Side-chain changes in a minibinder against an actinomycete protein

The target is a nucleotidyltransferase domain-containing protein from Actinomycetes, or possibly one domain of it. Its site combines a set of loops with a tryptophan-bearing helix near the C terminus.

Target sequence: MIRAVWNGVVLAEAERTVSVEGNHYFPPDSLRREYFTDGSTRTLCPWKGVARYYDVTVEGQTYADAAWYYPNPTPLARKIRGYVAFWPGVGIERVETPADVLGSTEHGAATNTPKRSWWRSLLGREA

The starting binder has 64 residues and meets the site with two helices: SEEIEELENLERKFKKYSYEQLEDIKKNYGDDPNLERNLHRELRRYKRMFRETLREMREEEARQ

In silico complex, binder last:
Amino acid sequence: MIRAVWNGVVLAEAERTVSVEGNHYFPPDSLRREYFTDGSTRTLCPWKGVARYYDVTVEGQTYADAAWYYPNPTPLARKIRGYVAFWPGVGIERVETPADVLGSTEHGAATNTPKRSWWRSLLGREA
Amino acid sequence: SEEIEELENLERKFKKYSYEQLEDIKKNYGDDPNLERNLHRELRRYKRMFRETLREMREEEARQ
């Protein structure tokens, strides 16, 4: 199980995520949607499409644009259609042992990706 | 090599789908110059990354 955690609550939890360009993309049905509000921010990726953003609110604190997803990606990013990724302020952890934001898996794995294999990330494959 | 061919195939798909997305954006979001400018900048960046990576792979293969 992989979790997205912020301000002491689990925002999303899934057995598997898809890793693309160093981000964990969670299935849309894995979100605890009571914490999410549609934002108006839009950004663009040439092959992932237009990103839509969520604000995340926990106990009166709001993290604006904390999460994003691509509702209409190109076929290259079909695997993450509707899947949700999070900005670094949201901690990513595995369920087997409790981990805080400082112990997230994002740090170790991403820093060791060879330059040569950068393009495999576009396919949702781990290097 | 298989790795070079795989990357060449990915580049072809990337270029095809990126052009199709650019056309869709012009139709649906054509009045947002920030989105179009960002798209073109990102397209140049990925094109350079493909070219440099393929060059390095081909040079390494030629030395073996």

Every structure and binding outcome here comes from calculation, and none from experiment.

The target loop containing L44, P46 and W47 meets binder F14, Q21 and I25 on the first helix and L39, E42, L43 and Y46 on the second. Binder Y17 lies on another target loop, at T74 to L76. On the target helix, W119 meets binder L7, L10 and M57, while W118 meets binder M49, F50 and T53. Each design below is made from, and compared with, the best so far, which I call the working design.

Q21L, in the binder's first helix, is predicted to improve binding. The glutamine hydrogen-bonds to the target backbone at C45, P46 and G49 and rests against P46, G49 and T74. Leucine gives up those bonds but stays against P46 and G49, and elsewhere binder M49 picks up target P114. I infer that nonpolar packing is worth more here than an amide, which must shed water to make its bonds. L21 is carried forward.

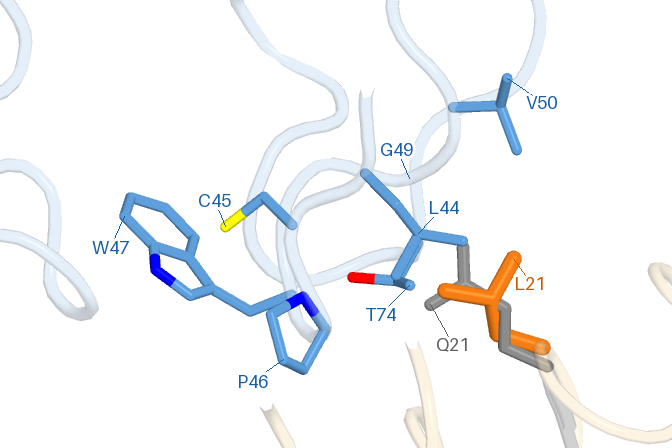
Q21L, with the old side chain in gray, the new one in orange, and target residues including C45, P46, G49 and T74 in blue. Here and below, any dashes link polar atoms that lie close in one sampled model; the text follows the consensus of the predictions, so the two can differ.

E42I, in the second helix, is strongly disfavored by the calculation. The glutamate lies against target P46, which might seem a natural partner for isoleucine, yet the variant has no reliable bound arrangement to inspect. Losing the charge could matter, as could putting a β-branched residue in a helix, but the contacts do not settle it. The binder keeps E42.

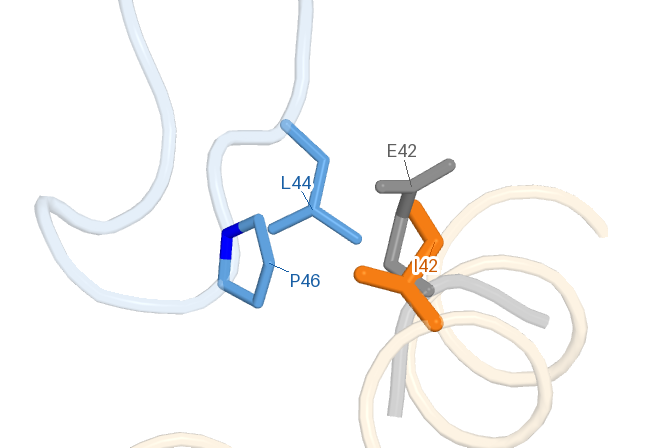
Binder change E42I beside target L44 and P46.

With Y46W, predicted binding is essentially unchanged. This second-helix tyrosine bridges the two parts of the site, touching target P46, W47 and W118. Tryptophan keeps those partners and reaches target L122. Binder I25 gains target V50, while binder S18 and M49 lose target P46 and P114, respectively. There seems to be room for a larger ring without any net benefit, and Y46 stays.

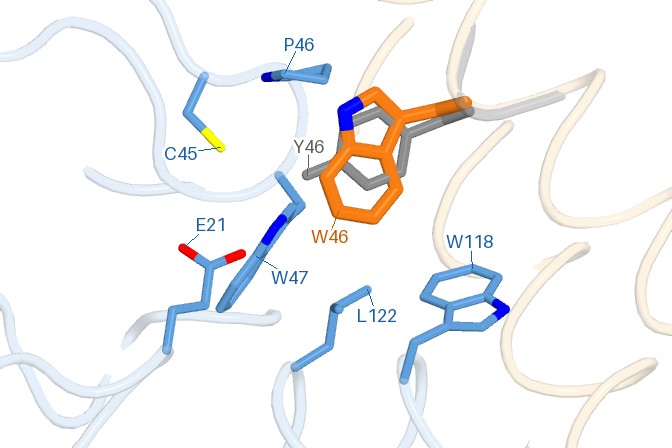
Y46W among target P46, W47, W118 and L122.

The pair L10K and F50L is predicted to impair binding severely. In the working design, L10 on the first helix sits among target W119, L122 and L123, and F50 on the second lies against target W118. The variant cannot be placed with confidence. A charge in that greasy patch and a smaller partner for the tryptophan are both plausible liabilities, and I cannot apportion the blame. Neither change is kept.

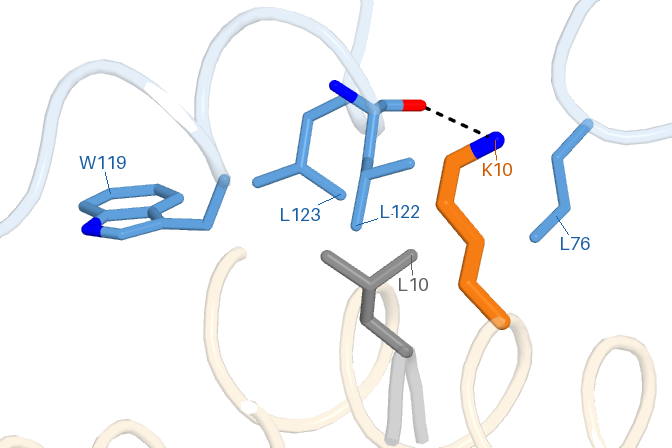
L10K with target L76, W119, L122 and L123.

A design carrying L7D and Y46V is predicted to bind far more weakly. Binder L7 ordinarily covers part of target W119, and binder Y46 spans target P46, W47 and W118. No trustworthy complex emerges. Aspartate is a poor match for an indole face and valine is probably too short to do the tyrosine's job, so either or both may be responsible. Both are dropped.

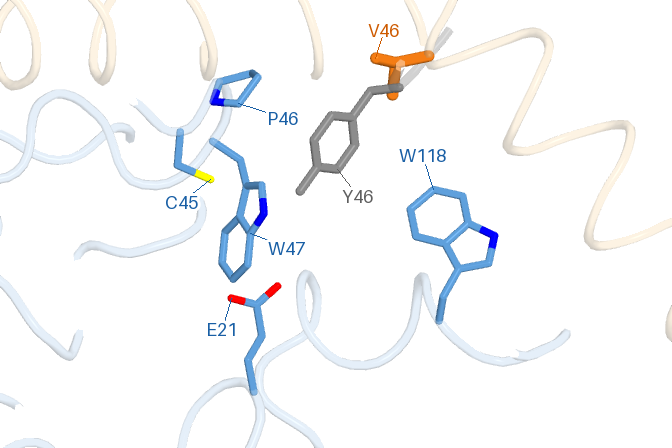
Y46V, with the variant laid onto the earlier design's pose, near target P46, W47 and W118.

When S18V is combined with F50L, the calculation heavily disfavors the result. The original residues touch target P46 and W118, respectively, and where their replacements sit is uncertain. F50L has now appeared in two large losses, which makes me suspect that target W118 needs the aromatic ring beside it, though each time another change comes with it. The working design stands.

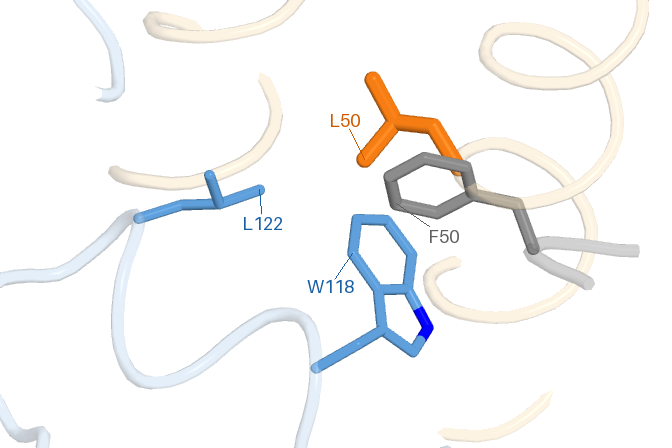
F50L next to target W118 and L122.

F14N is predicted to impair binding greatly. From the first helix, the phenylalanine covers target P46 and W47, both good partners for an aromatic ring. With asparagine, the model finds no convincing way to dock the binder. This loss belongs to a single position, and presumably a small polar amide cannot replace that much nonpolar surface. F14 is retained.

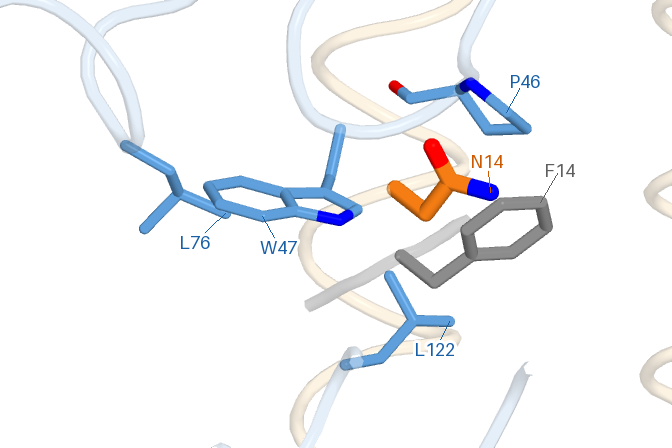
F14N with target P46, W47, L76 and L122.

The calculation is about indifferent to S18Y. The serine, on the first helix, touches target P46, whereas the tyrosine finds no lasting partner. Elsewhere binder D24 gains a hydrogen bond to target N72, binder L35 meets target V50, and binder M49 leaves target P114. The added ring apparently goes unused, so the serine remains.

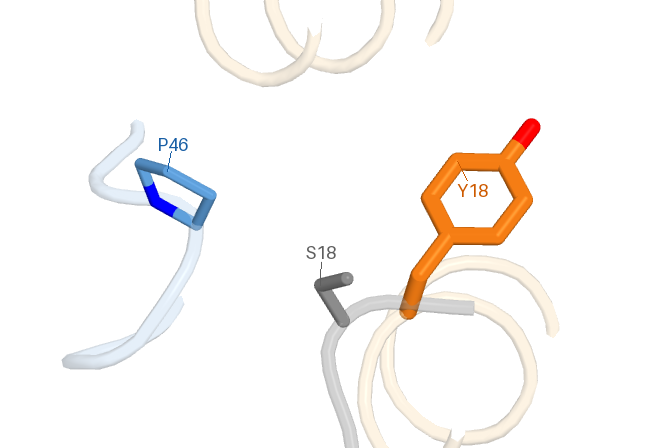
S18Y alongside target P46.

Together, I25V and N38Q are favored by the calculation. On the first helix, isoleucine sits against target L44, while the shorter valine only grazes L44 and V50. On the second, asparagine has no consistent contact, but glutamine, one methylene longer, reaches target T43 and L44 and hydrogen-bonds to the L44 backbone. That reach is an attractive explanation, although neither change is tested alone. Both enter the working design.

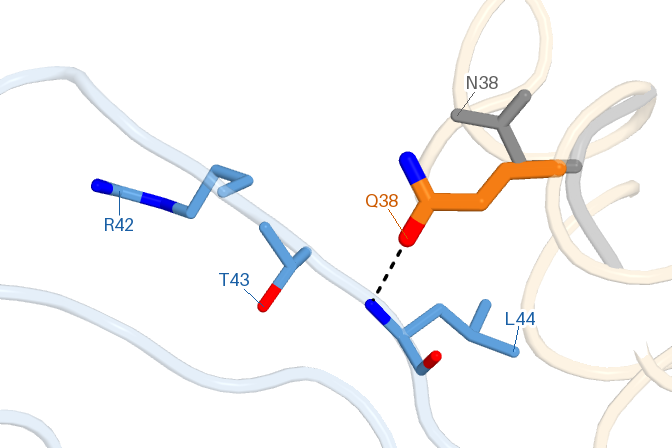
N38Q by target R42, T43 and L44.

The L7S design is predicted to bind more weakly. Leucine lies against target W119, which serine scarcely reaches, and neighboring binder E6 loses its contact with target L123. The likely cost is lost hydrophobic cover on the tryptophan, a reading that also fits the earlier design containing L7D. The leucine stays.

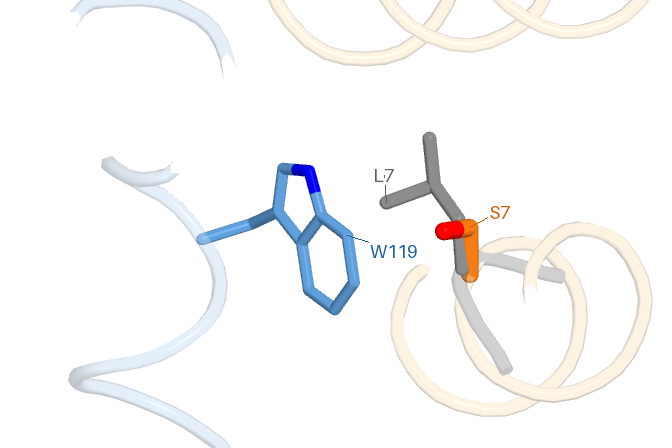
L7S and target W119.

T53I, on the second helix, is disfavored by the calculation. Threonine makes a hydrogen bond to target W118. Isoleucine trades it for packing against target K115, W118 and W119, and binder E6 again lets go of target L123. Here a well-placed hydroxyl seems to be worth more than broader nonpolar contact, and T53 is kept.

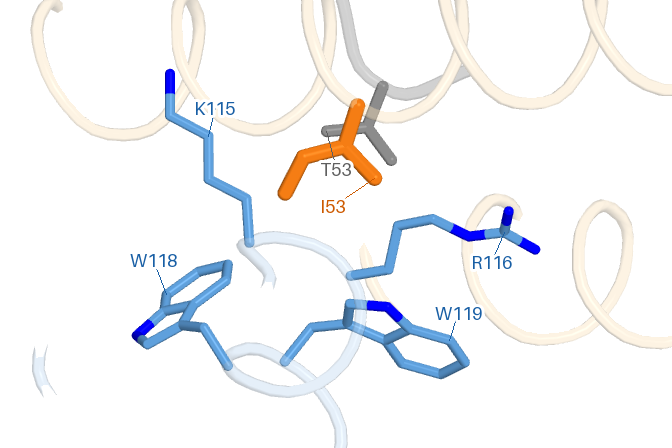
T53I amid target K115, R116, W118 and W119.

For F14L, the prediction is much weaker binding. Leucine still touches target W47 but loses P46, where phenylalanine engages both. Taken with F14N, this suggests that hydrophobicity alone is insufficient, and that the position needs the breadth of a ring to cover this part of the loop. The change is set aside.

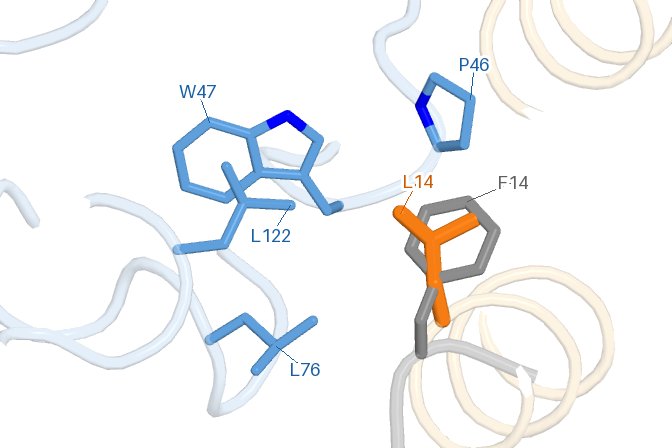
F14L shown with target P46, W47, L76 and L122.

Making E42Y and E56Q together, both in the second helix, is predicted to impair binding sharply. The tyrosine keeps the glutamate's contact with target P46 and adds L44, while Q56 loses a marginal contact with target R116. On the other helix, binder Y17 and S18 come away from target T74 and P46, so the bulky ring may disturb how the binder sits. Both designs that remove the acid at binder position 42 fare badly, though E56Q could contribute here. Neither change goes forward.

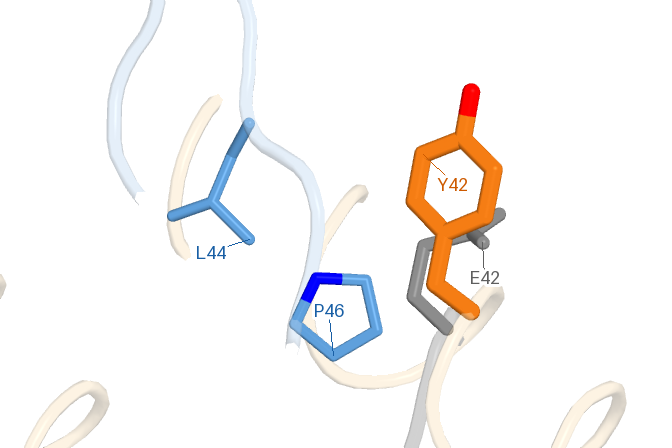
E42Y near target L44 and P46.

L21F with E42D leaves predicted binding about where it was. In the current working design, L21 touches target L44, P46, G49 and T74; phenylalanine adds V50, and aspartate keeps the glutamate's contact with P46. Binder E3 and E6 gain salt bridges to target R116 and R120, and binder V25 settles onto target L44. Against that, binder E6, L10 and F14 lose target L123, L122 and P46, respectively. Keeping one position nonpolar and the other acidic seems tolerable, although opposing effects could be canceling. L21 and E42 remain.

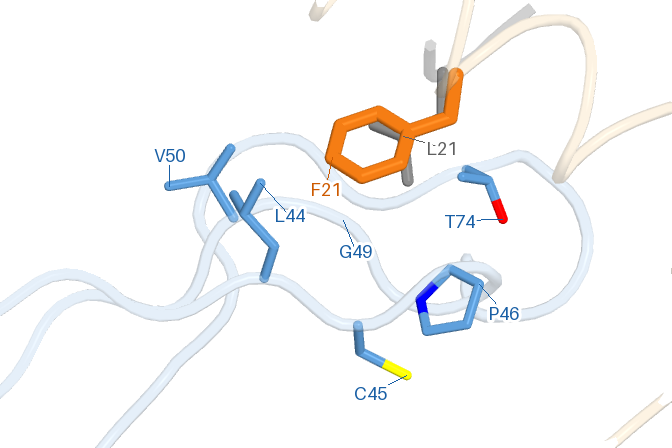
L21F with target L44, P46, G49, V50 and T74.

The calculation disfavors the combination of L10F and F14L. As before, binder L14 holds target W47 without P46. The new ring at binder position 10 keeps target L122 and L123 and reaches W47 and L76, but leaves W119. Binder E6 loses target W119 and L123, and target W118 loses binder Y46 while gaining packing from binder T53. The setback is smaller than with F14L alone, so F10 may partly fill the space vacated a helical turn away. The working design is unchanged.

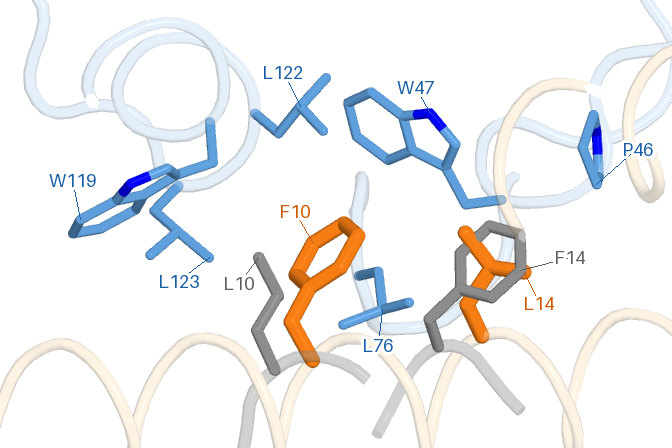
L10F and F14L among target P46, W47, L76, W119, L122 and L123.

S18A makes no appreciable difference to predicted binding. Serine rests on target P46, and alanine only brushes it. Since tyrosine is also neutral here, I take this contact to contribute little. That adds some suspicion to F50L in the earlier pairing with S18V, though valine could have its own cost. S18 stays.

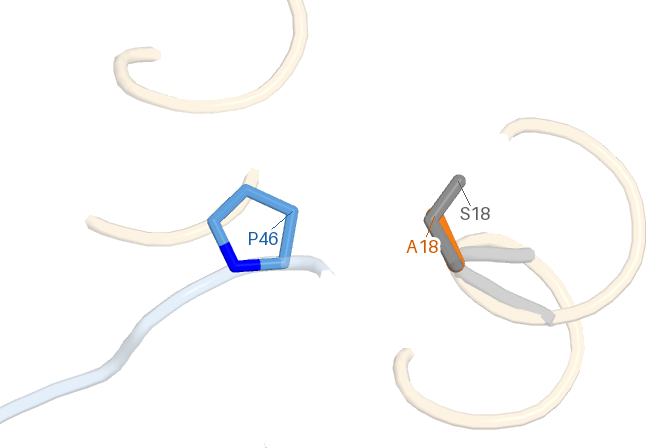
S18A next to target P46.

L21H is predicted to impair binding. Histidine keeps target P46, G49 and T74 and hydrogen-bonds to the C45 backbone, but loses the leucine's contact with L44. Binder S18 gains a hydrogen bond to the target P46 backbone, and binder E6 loses target L123. Glutamine and histidine both bond to this loop and both fall behind leucine, which argues for a preference for nonpolar surface. L21 is retained.

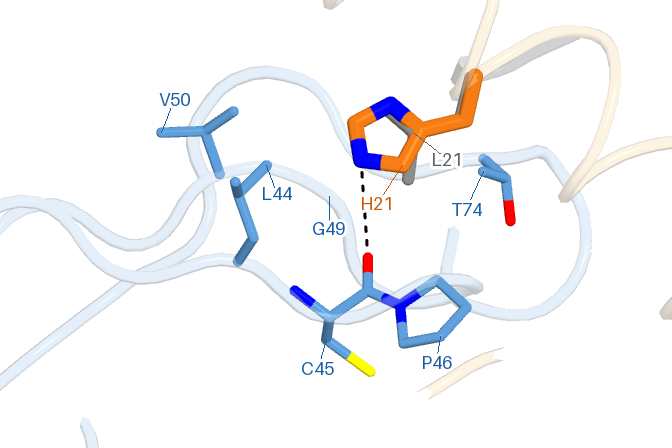
L21H beside target L44, C45, P46, G49 and T74.

M49E, on the second helix, comes out neutral in the calculation. Glutamate lies against target W118 as methionine does. Perhaps its methylenes supply the contact while the carboxylate stays in water. With nothing gained, the working design keeps M49.

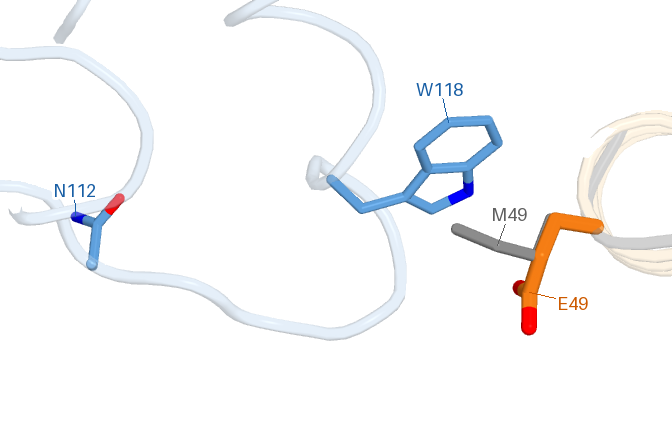
M49E with target N112 and W118.

With L39F, the binder is predicted to bind more tightly. From the second helix, phenylalanine meets the same target residues as leucine, L44 and P46. The new contacts appear elsewhere: binder F14 extends to target L76 and L122, and binder E3 forms a salt bridge with target R116. The larger ring may fit the loop better and help seat the first helix. F39 is carried forward.

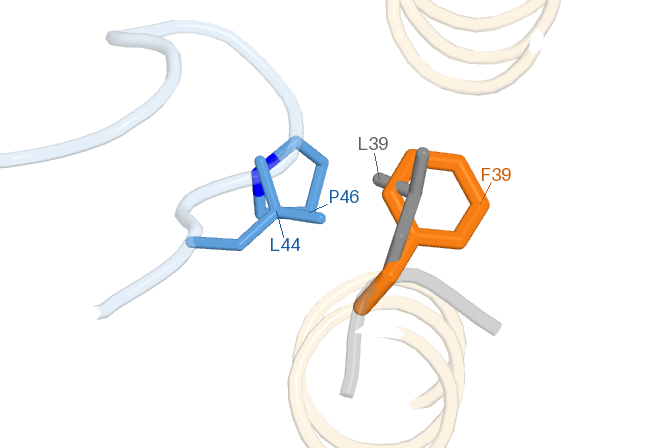
L39F against target L44 and P46.

The best design overall thus carries Q21L, I25V, N38Q and L39F. It is predicted to bind far more tightly than the start, and its interface is modeled with confidence.

Final sequence: SEEIEELENLERKFKKYSYELLEDVKKNYGDDPNLERQFHRELRRYKRMFRETLREMREEEARQ

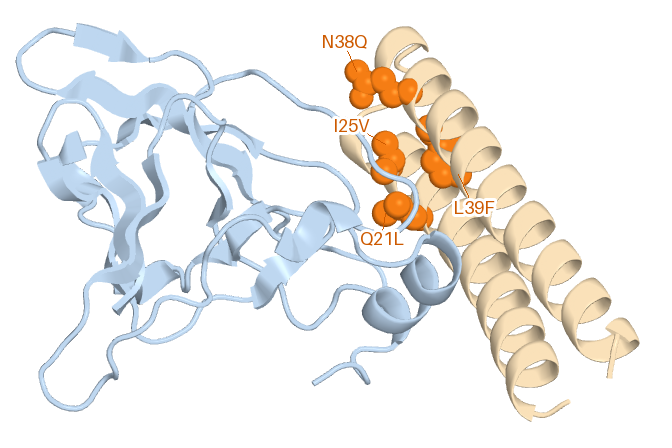
The whole final complex, with the target in pale blue, the binder in pale orange, and side chains that differ from the start as orange spheres.

Around the target loop at L44 to W47, the predictions favor a nonpolar, ring-rich binder surface. That means phenylalanine at 14 and 39, leucine at 21, and an aromatic at 46, where tyrosine and tryptophan do about equally well. At the edge of this patch, binder V25 and Q38 are favored as a pair, with the glutamine bonding to the target backbone. Binder position 42 appears to prefer an acid, despite lying against a proline.

On the target helix, the predictions favor keeping binder L7 and L10 over target W119, and binder T53 and probably F50 against target W118, although the evidence for L10 and F50 comes only from paired changes. Binder positions 18 and 49 allow some latitude. What the calculations advise against is polar side chains at binder positions 7, 14 and 21, probably a charge at 10, loss of the ring at 14, and swapping E42 or T53 for a hydrophobe merely because the neighboring target surface looks greasy.